The target is the UPF0352 protein VP2129 from Vibrio parahaemolyticus serotype O3:K6: MPITSKYTDEQVEKILAEVALVLEKHAASPELTLMIAGNIATNVLNQRVAASQRKLIAEKFAQALMSSLETPKTH

The starting binder is an antibody Fv with a heavy and a light chain: VH: QVELVQSGAEVKKPGESLKISCKGSGYTYFGYLIGWVRQAPGKGLEWMGEINLNDGKTEYSPSFQGQVTISADKSISTAYLQWSSLKASDTAMYYCARFEIFGLELDYWGQGTLVTVSS VL: DIALTQPASVSGSPGQSITISCTGTSSNIGGDMFVSWYQQHPGKAPKLMIYEDSKRPSGVSNRFSGSKSGNTASLTISGLQAEDEADYYCSSYDISLRLLVFGGGTKLTVL

Computed backbone of the complex, before any changes:
């Protein structure tokens, strides 16, 4: 049966684990980790996304980030 | 593995309410929404709108704004499509699909829910 | 709703190549927005065949290729096979409407 997905869960999990190991190796703080993530996203947008789409994709990235944050617990 | 499983076919009369579901599994990563697509008998595909399962935020196509309600239950990874009062013209196949927001495409589709509205 | 324009039908013989066109406007295809293509066999859900104008998902034959120029995208199927007989839909994001739009669909007949 043909697989039509762009990415499997296994691919994403493997890459995330390898990135986590790199960050642990360098003892990266949460601040440094966020700085690195921001630079990666910016580089991708500037280097790999067409200028005409850059703002749209950046907006969707920001919306996805905000939508993924956990709601604070009451109490 | 991504899987979208939709609720079964429905036969309804005009004026009745209906809520159909789309349950996702293997669908845990950043940048995905659930979209709803209508296909009337013998017709093409129509985008109805989308929902982010994480916060329940929706966007509707202008043609469907106010005509249907898209909602979600995050705790069971399920999106819903709902009518308060069905019309005969609502007879169609309804698909849910995973919308990947960076490539702007639908990479996985549910099996479809056939809704038949007749007197 | 804005629909992308596709021919209603195309046909070809086994082994031949065919091309299905998809024409939009400056607010979608013509604004260099990504185009995707879906194959739908009778009674089945659509399946993604091409994304980001010309990329193929894993498991999709290299007989399927996509291209885009100006307001028009094209799906080319080479080496036609009987199993390719299906309906084909293009889709693009419309930046003015902020939603996906579909073409009207093309029925491919393999004779």
């Amino acid at each position: 049966m043909p697989i039509t997905s762009k990415y499997t869960d296994e691919q994403v999990e493997k890459i995330l684990a390898e990135v986590a190991l790199v960050l642990e190796k360098h003892a990266a703080s949460p601040e440094l980790t966020l700085m690195i993530a921001g630079n990666i996203a910016t580089n991708v947008l500037n280097q790999r996304v067409a200028a005409s789409q850059r703002k749209l994709i950046a907006e969707k990235f920001a919306q996805a980030l905000m939508s993924s944050l956990e709601t604070p617990k009451t109490h | 593995q991504v899987e979208l499983v939709q609720s079964g076919a429905e036969v309804k009369k005009p004026g009745e309410s209906l809520k159909i579901s789309c349950k996702g599994s293997g669908y845990t990563y950043f940048g995905y929404l659930i979209g709803w697509v209508r296909q009337a008998p013998g017709k093409g595909l129509e985008w109805m709108g989308e929902i982010n399962l994480n916060d329940g935020k929706t966007e509707y196509s202008p043609s469907f704004q106010g005509q249907v309600t898209i909602s979600a239950d995050k705790s069971i990874s399920t999106a819903y499509l709902q009518w308060s009062s069905l019309k005969a013209s609502d007879t169609a196949m309804y698909y849910c699909a995973r919308f990947e927001i960076f490539g702007l495409e639908l990479d996985y589709w549910g099996q479809g829910t056939l809704v038949t509205v007749s007197s | 709703d804005i629909a992308l324009t596709q021919p209603a039908s195309v046909s070809g013989s086994p082994g031949q190549s065919i091309t299905i066109s998809c024409t939009g406007t400056s607010s979608n295809i013509g604004g260099d927005m990504f185009v995707s293509w879906y194959q739908q066999h009778p009674g089945k859900a659509p399946k993604l065949m091409i994304y980001e104008d010309s990329k193929r998902p894993s498991g999709v034959s290299n007989r399927f290729s996509g291209s885009k120029s100006g307001n028009t995208a094209s799906l080319t199927i080479s080496g036609l096979q009987a199993e390719d007989e299906a309906d084909y839909y293009c889709s693009s994001y419309d930046i003015s409407l902020r939603l996906l739009v579909f073409g009207g669909g093309t029925k491919l007949t393999v004779l």

The site has two main parts. Near the target's N terminus, a loop presents K6 to heavy E100, heavy E105, light Y51 and light E52. Farther along, a target helix offers L56, I57, F61, A64 and L65 for hydrophobic packing, among the polar Q53, E59, K60 and S67. Numbering is sequential along each chain, and antibody residues are always marked heavy or light. Every structure and outcome described here is computed, and none rests on a binding measurement.

The first candidate replaces E with D at heavy position 100, in CDR-H3, and predicted affinity is essentially unchanged. The shorter acid keeps the salt bridge to target K6 and also packs against it, while light E52 loses its own bridge to that lysine. Either acid appears able to reach the charge, and the starting design remains the incumbent, the best design so far.

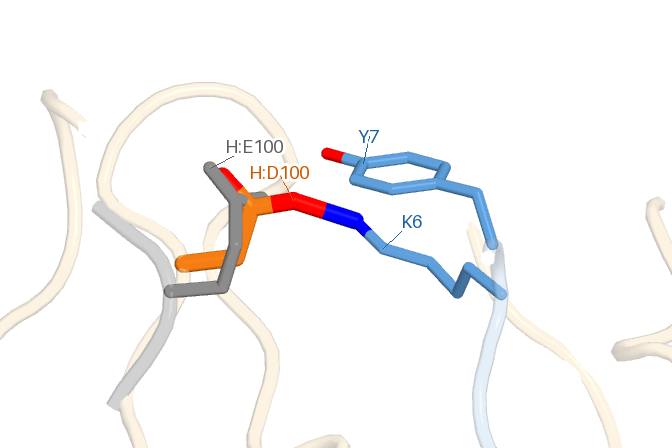
E to D at heavy position 100 is shown beside target K6 and Y7, with the old side chain gray, the new one orange and target residues blue. Dashes in these pictures mark polar contacts in a single prediction; a bond that most other predictions lack is treated as absent in the text.

Combining E to D at heavy position 105 with I to L at light position 95 is predicted to improve binding. Heavy D105 preserves the glutamate's packing and salt bridge with target K6. In CDR-L3, the isoleucine has no steady partner, whereas the leucine rests against target L56. Heavy L104 also gains target I57, and heavy D107 meets K6, although some polar contacts lapse elsewhere. Better coverage of the hydrophobic helix is a plausible cause, but the replacements are not tested separately. Both pass into the new incumbent.

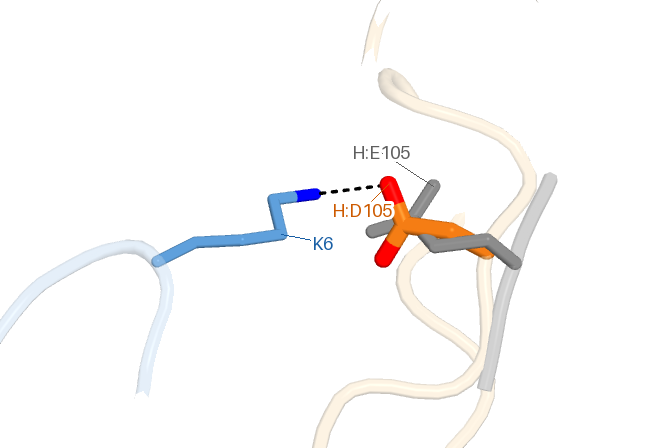
E to D at heavy position 105 is shown with target K6.

A candidate with I to W at heavy position 101 and P to N at light position 57 ranks worse. The isoleucine lies against target K60, while the much larger tryptophan meets F61 instead. The asparagine gives up the proline's packing on target T4 and S5. The antibody shifts on its target, separating heavy F102 from F61 and heavy L104 from I57. Added bulk, the missing proline or both may be responsible, and neither replacement is kept.

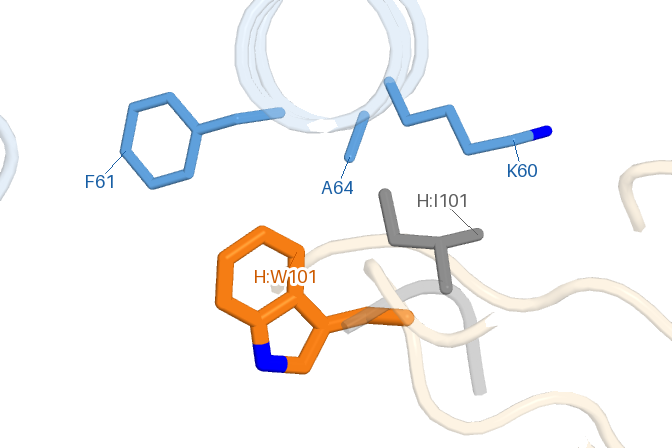
I to W at heavy position 101 is shown with target K60, F61 and A64.

Replacing F with L at heavy position 102 is computed to be unfavorable. This CDR-H3 phenylalanine packs against target I57 and F61, which leucine only grazes. Hydrophobic character alone seems insufficient: the patch probably needs the reach and broad face of the ring. The incumbent keeps phenylalanine.

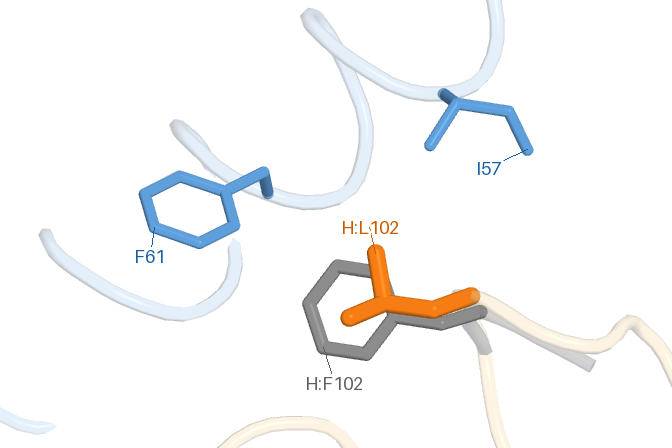
F to L at heavy position 102 is shown with target I57 and F61.

With N to Q at heavy position 52 and S to N at light position 58, the design ranks about the same. In CDR-H2, a hydrogen bond to target S67 becomes a packing contact. In CDR-L2, the serine's side-chain bond to the backbone of target S5 disappears, but the bond between the two backbones survives. Heavy D55 gains a hydrogen bond to S67, which may offset the losses. The incumbent stands.

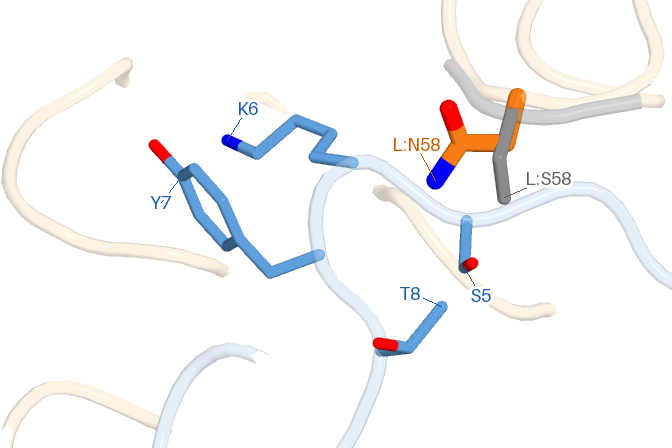
S to N at light position 58 is shown with target S5, K6, Y7 and T8.

Replacing I with L at heavy position 101 is computed to be neutral. Leucine lies against target K60 as isoleucine does, presumably using the hydrocarbon stretch of the lysine. Heavy F102 and heavy L104 lose target I57, while light Y93 gains a hydrogen bond to K60. An aliphatic residue of the same size appears tolerated, but it is not adopted.

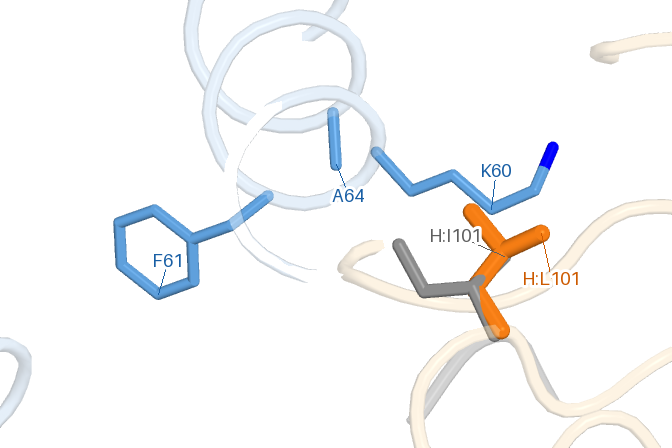
I to L at heavy position 101 is shown with target K60, F61 and A64.

Changing Y to S at heavy position 29, in CDR-H1, leaves predicted affinity about level. Tyrosine touches target V12 and hydrogen-bonds to E13, whereas serine bonds to target D9. Either the new polar contacts compensate or the ring contributes little to begin with. Tyrosine stays in the incumbent.

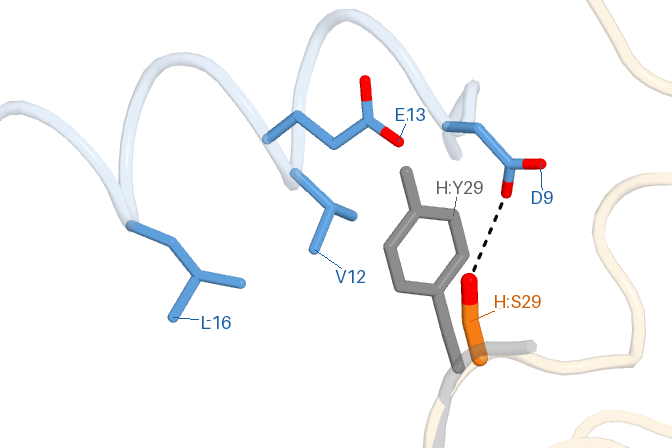
Y to S at heavy position 29 is shown with target D9, V12, E13 and L16.

The candidate with Y to Q at light position 51 is expected to be a weaker binder. Both side chains at this framework position touch target K6, but with glutamine present, heavy D105 loses its packing and salt bridge to that lysine. The aromatic ring may hold K6 where the acid can reach it, so that the cost of removing it appears at a neighbor. The replacement is dropped.

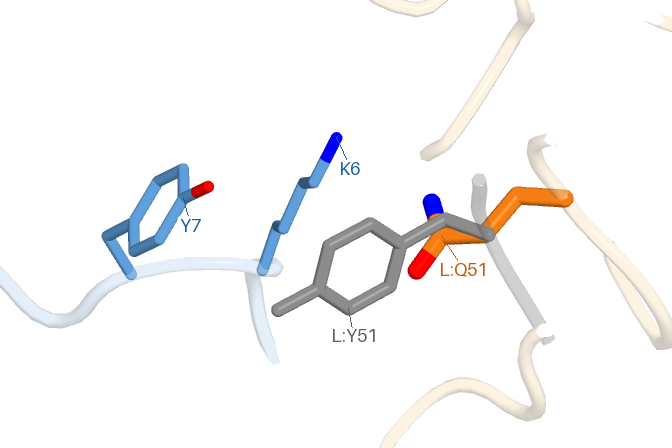
Y to Q at light position 51 is shown with target K6 and Y7.

Replacing Y with V at heavy position 29 makes no clear difference to predicted binding. Valine gives up the contacts with target V12 and E13 and only brushes D9. Since it cannot form serine's side-chain hydrogen bond yet fares similarly, these contacts probably carry little of the interface. The incumbent is unchanged.

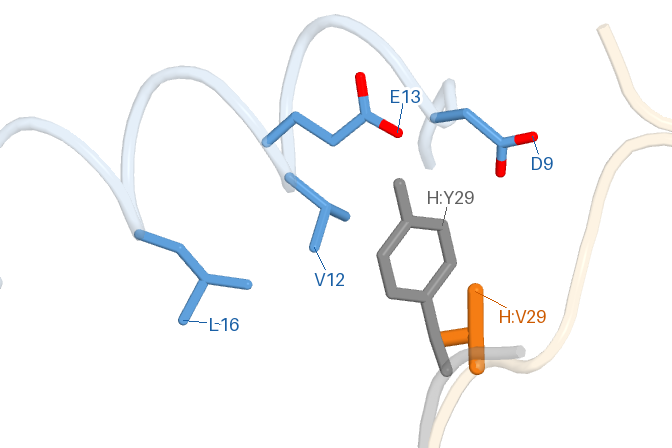
Y to V at heavy position 29 is shown with target D9, V12, E13 and L16.

On changing F to Y at heavy position 30, predicted affinity falls. The ring still sits against target F61, A64 and L65, and the added hydroxyl hydrogen-bonds to the backbone of F61 and L65. Elsewhere, heavy L104 loses target K60, and light D32 loses its backbone bond to Q53. A hydroxyl entering a hydrophobic patch must shed water, and bonds to an already hydrogen-bonded helix may not repay that cost. Phenylalanine is retained.

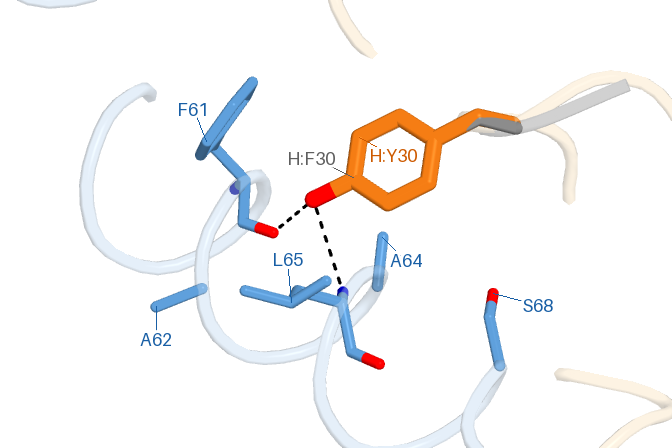
F to Y at heavy position 30 is shown with target F61, A62, A64, L65 and S68.

Replacing M with G at light position 33 is computed to be favorable. Methionine packs against target Q53, which glycine hardly reaches, and the backbone hydrogen bond to Q53 passes from light D32 to light G31. Removing the side chain may let CDR-L1 settle more comfortably against the helix, outweighing the lost packing. This candidate becomes the incumbent.

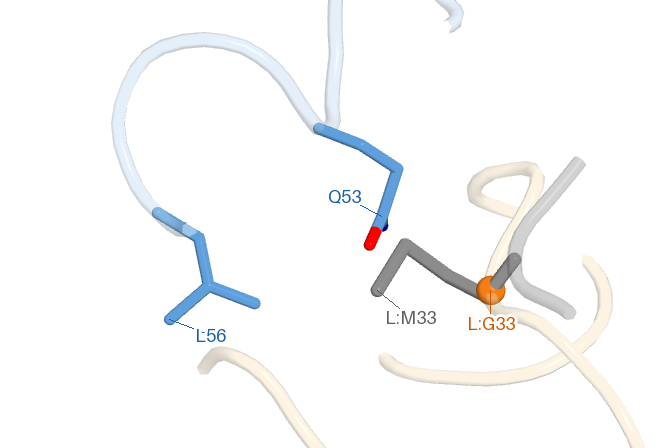
M to G at light position 33 is shown with target Q53 and L56.

Pairing E to D at heavy position 100 with G to A at light position 31 gives a candidate that ranks level with the incumbent. The acid still bridges to target K6, and alanine keeps glycine's backbone hydrogen bonds to target S52 and Q53. The preserved contacts fit the outcome, and the pair is not carried forward.

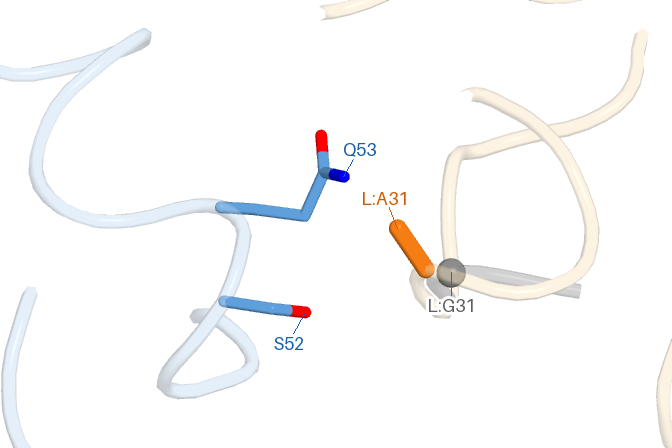
G to A at light position 31 is shown with target S52 and Q53.

Changing K to R at heavy position 57 has no appreciable effect on predicted affinity. Lysine makes no lasting contact, while arginine packs against target Q63 and hydrogen-bonds to it. Such a contact may earn only enough to pay for restraining a long, well-hydrated side chain. The incumbent keeps lysine.

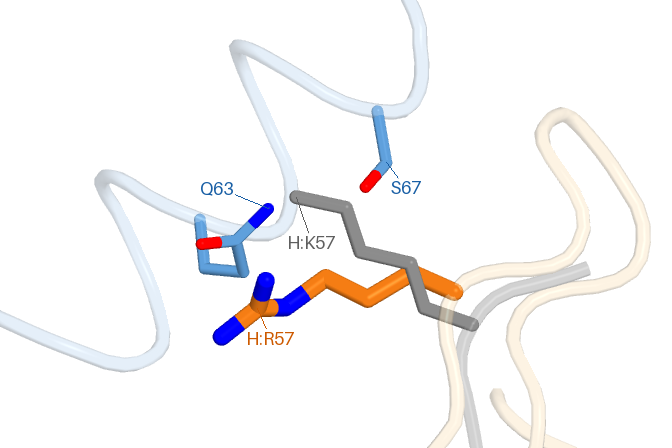
K to R at heavy position 57 is shown with target Q63 and S67.

Together, Y to T at heavy position 27 and D to L at light position 32 are computed to be neutral. The tyrosine has no steady partner, and threonine only skims target D9 and E13. Leucine keeps the aspartate's packing on target A50 but cannot make its hydrogen bond to S52, and light G31 loses its bond to Q53. Unless opposing effects cancel, neither side chain seems critical. Neither replacement is kept.

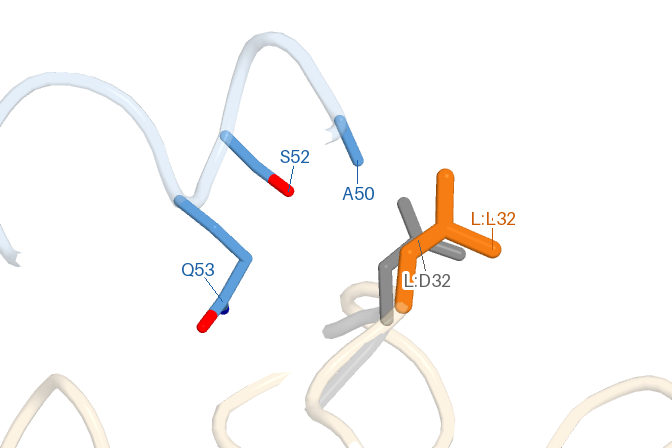
D to L at light position 32 is shown with target A50, S52 and Q53.

Made alone, G to A at light position 31 ranks slightly better. The backbone bonds to target S52 and Q53 are unchanged, so the contacts do not explain the gain. Alanine may restrict the loop toward its bound shape, although the effect is small and is not evident in the earlier pairing with heavy D100. The alanine joins the incumbent.

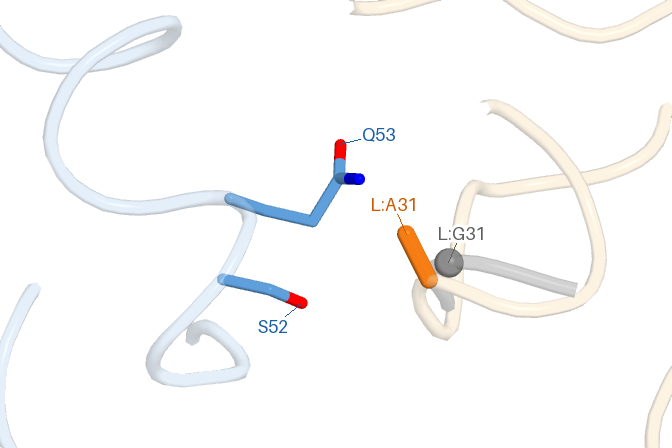
G to A at light position 31 is shown on its own with target S52 and Q53.

Combining Y to S at heavy position 29 with L to I at light position 95 is predicted to impair binding greatly. In this background, neither residue at heavy position 29 has a steady target contact. At light position 95, leucine's packing on target L56 gives way to isoleucine's on Q53. CDR-H3 is also disturbed: heavy E100 loses its bridge to K6, heavy I101 moves from K60 to F61, and heavy F102 loses F61. Serine's earlier neutrality points toward the light replacement, but that result comes from a different incumbent, so the attribution is uncertain. Both are discarded.

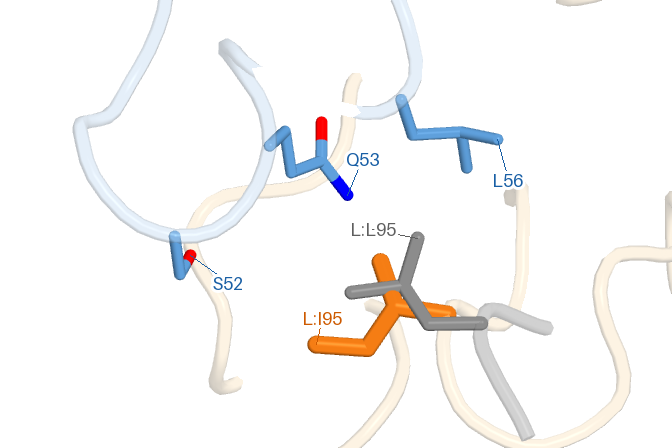
L to I at light position 95 is shown with target S52, Q53 and L56.

The candidate with Y to F at heavy position 29 ranks worse. Where the incumbent's tyrosine has no steady contact, phenylalanine packs against target D9, V12, E13 and L16. Meanwhile, heavy F102 loses target I57, heavy N54 loses S67, and the hydrogen bond from heavy N52 to S67 becomes simple packing. Engaging this outlying patch may draw the antibody away from more valuable contacts, and the incumbent stands.

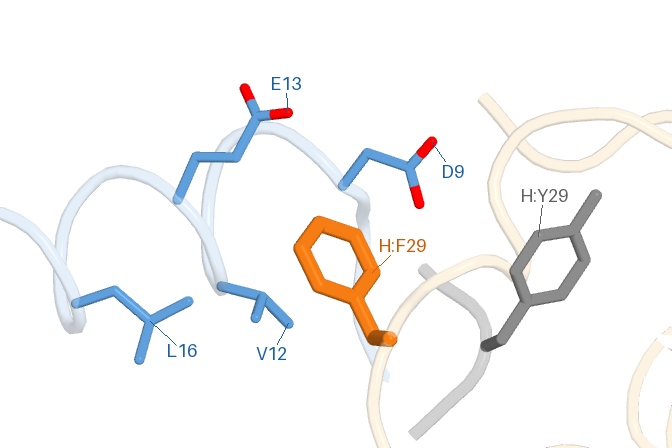
Y to F at heavy position 29 is shown with target D9, V12, E13 and L16, with the old binder laid onto the new pose.

The best design overall carries E to D at heavy position 105, G to A at light position 31, M to G at light position 33 and I to L at light position 95. It ranks far better than the start, and its interface is predicted with moderate confidence.

Its sequence is: VH: QVELVQSGAEVKKPGESLKISCKGSGYTYFGYLIGWVRQAPGKGLEWMGEINLNDGKTEYSPSFQGQVTISADKSISTAYLQWSSLKASDTAMYYCARFEIFGLDLDYWGQGTLVTVSS VL: DIALTQPASVSGSPGQSITISCTGTSSNIGADGFVSWYQQHPGKAPKLMIYEDSKRPSGVSNRFSGSKSGNTASLTISGLQAEDEADYYCSSYDLSLRLLVFGGGTKLTVL

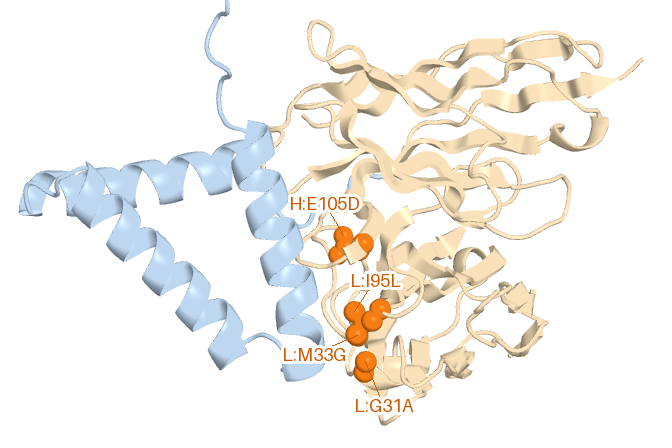
The whole final complex is shown with the target pale blue, the binder pale orange and the side chains that differ from the start as orange spheres.

The predictions favor a binder that covers the target's hydrophobic helix with closely fitted side chains. That means phenylalanine at heavy position 30 against F61, A64 and L65, phenylalanine at heavy position 102 against I57 and F61, and isoleucine or leucine at heavy position 101 against K60. Leucine at light position 95, against target L56, is also favored, though the evidence comes only from paired replacements. Heavy E50 and light R98 complement target K60 and E59 in the model, but their importance is untested.

Around target K6, the predictions favor acids at heavy positions 100 and 105, supported by tyrosine at light position 51. Beside target S52 and Q53, they favor small residues that let CDR-L1 bond through its backbone: glycine at light position 33 and, marginally, alanine at light position 31. They disfavor a hydroxyl at heavy position 30, a smaller side chain at heavy position 102, phenylalanine at heavy position 29, and tryptophan at heavy position 101 combined with loss of light P57. Extra contacts at the margins bring no predicted gain here, so the priority is to preserve the helix packing and the enclosure of K6.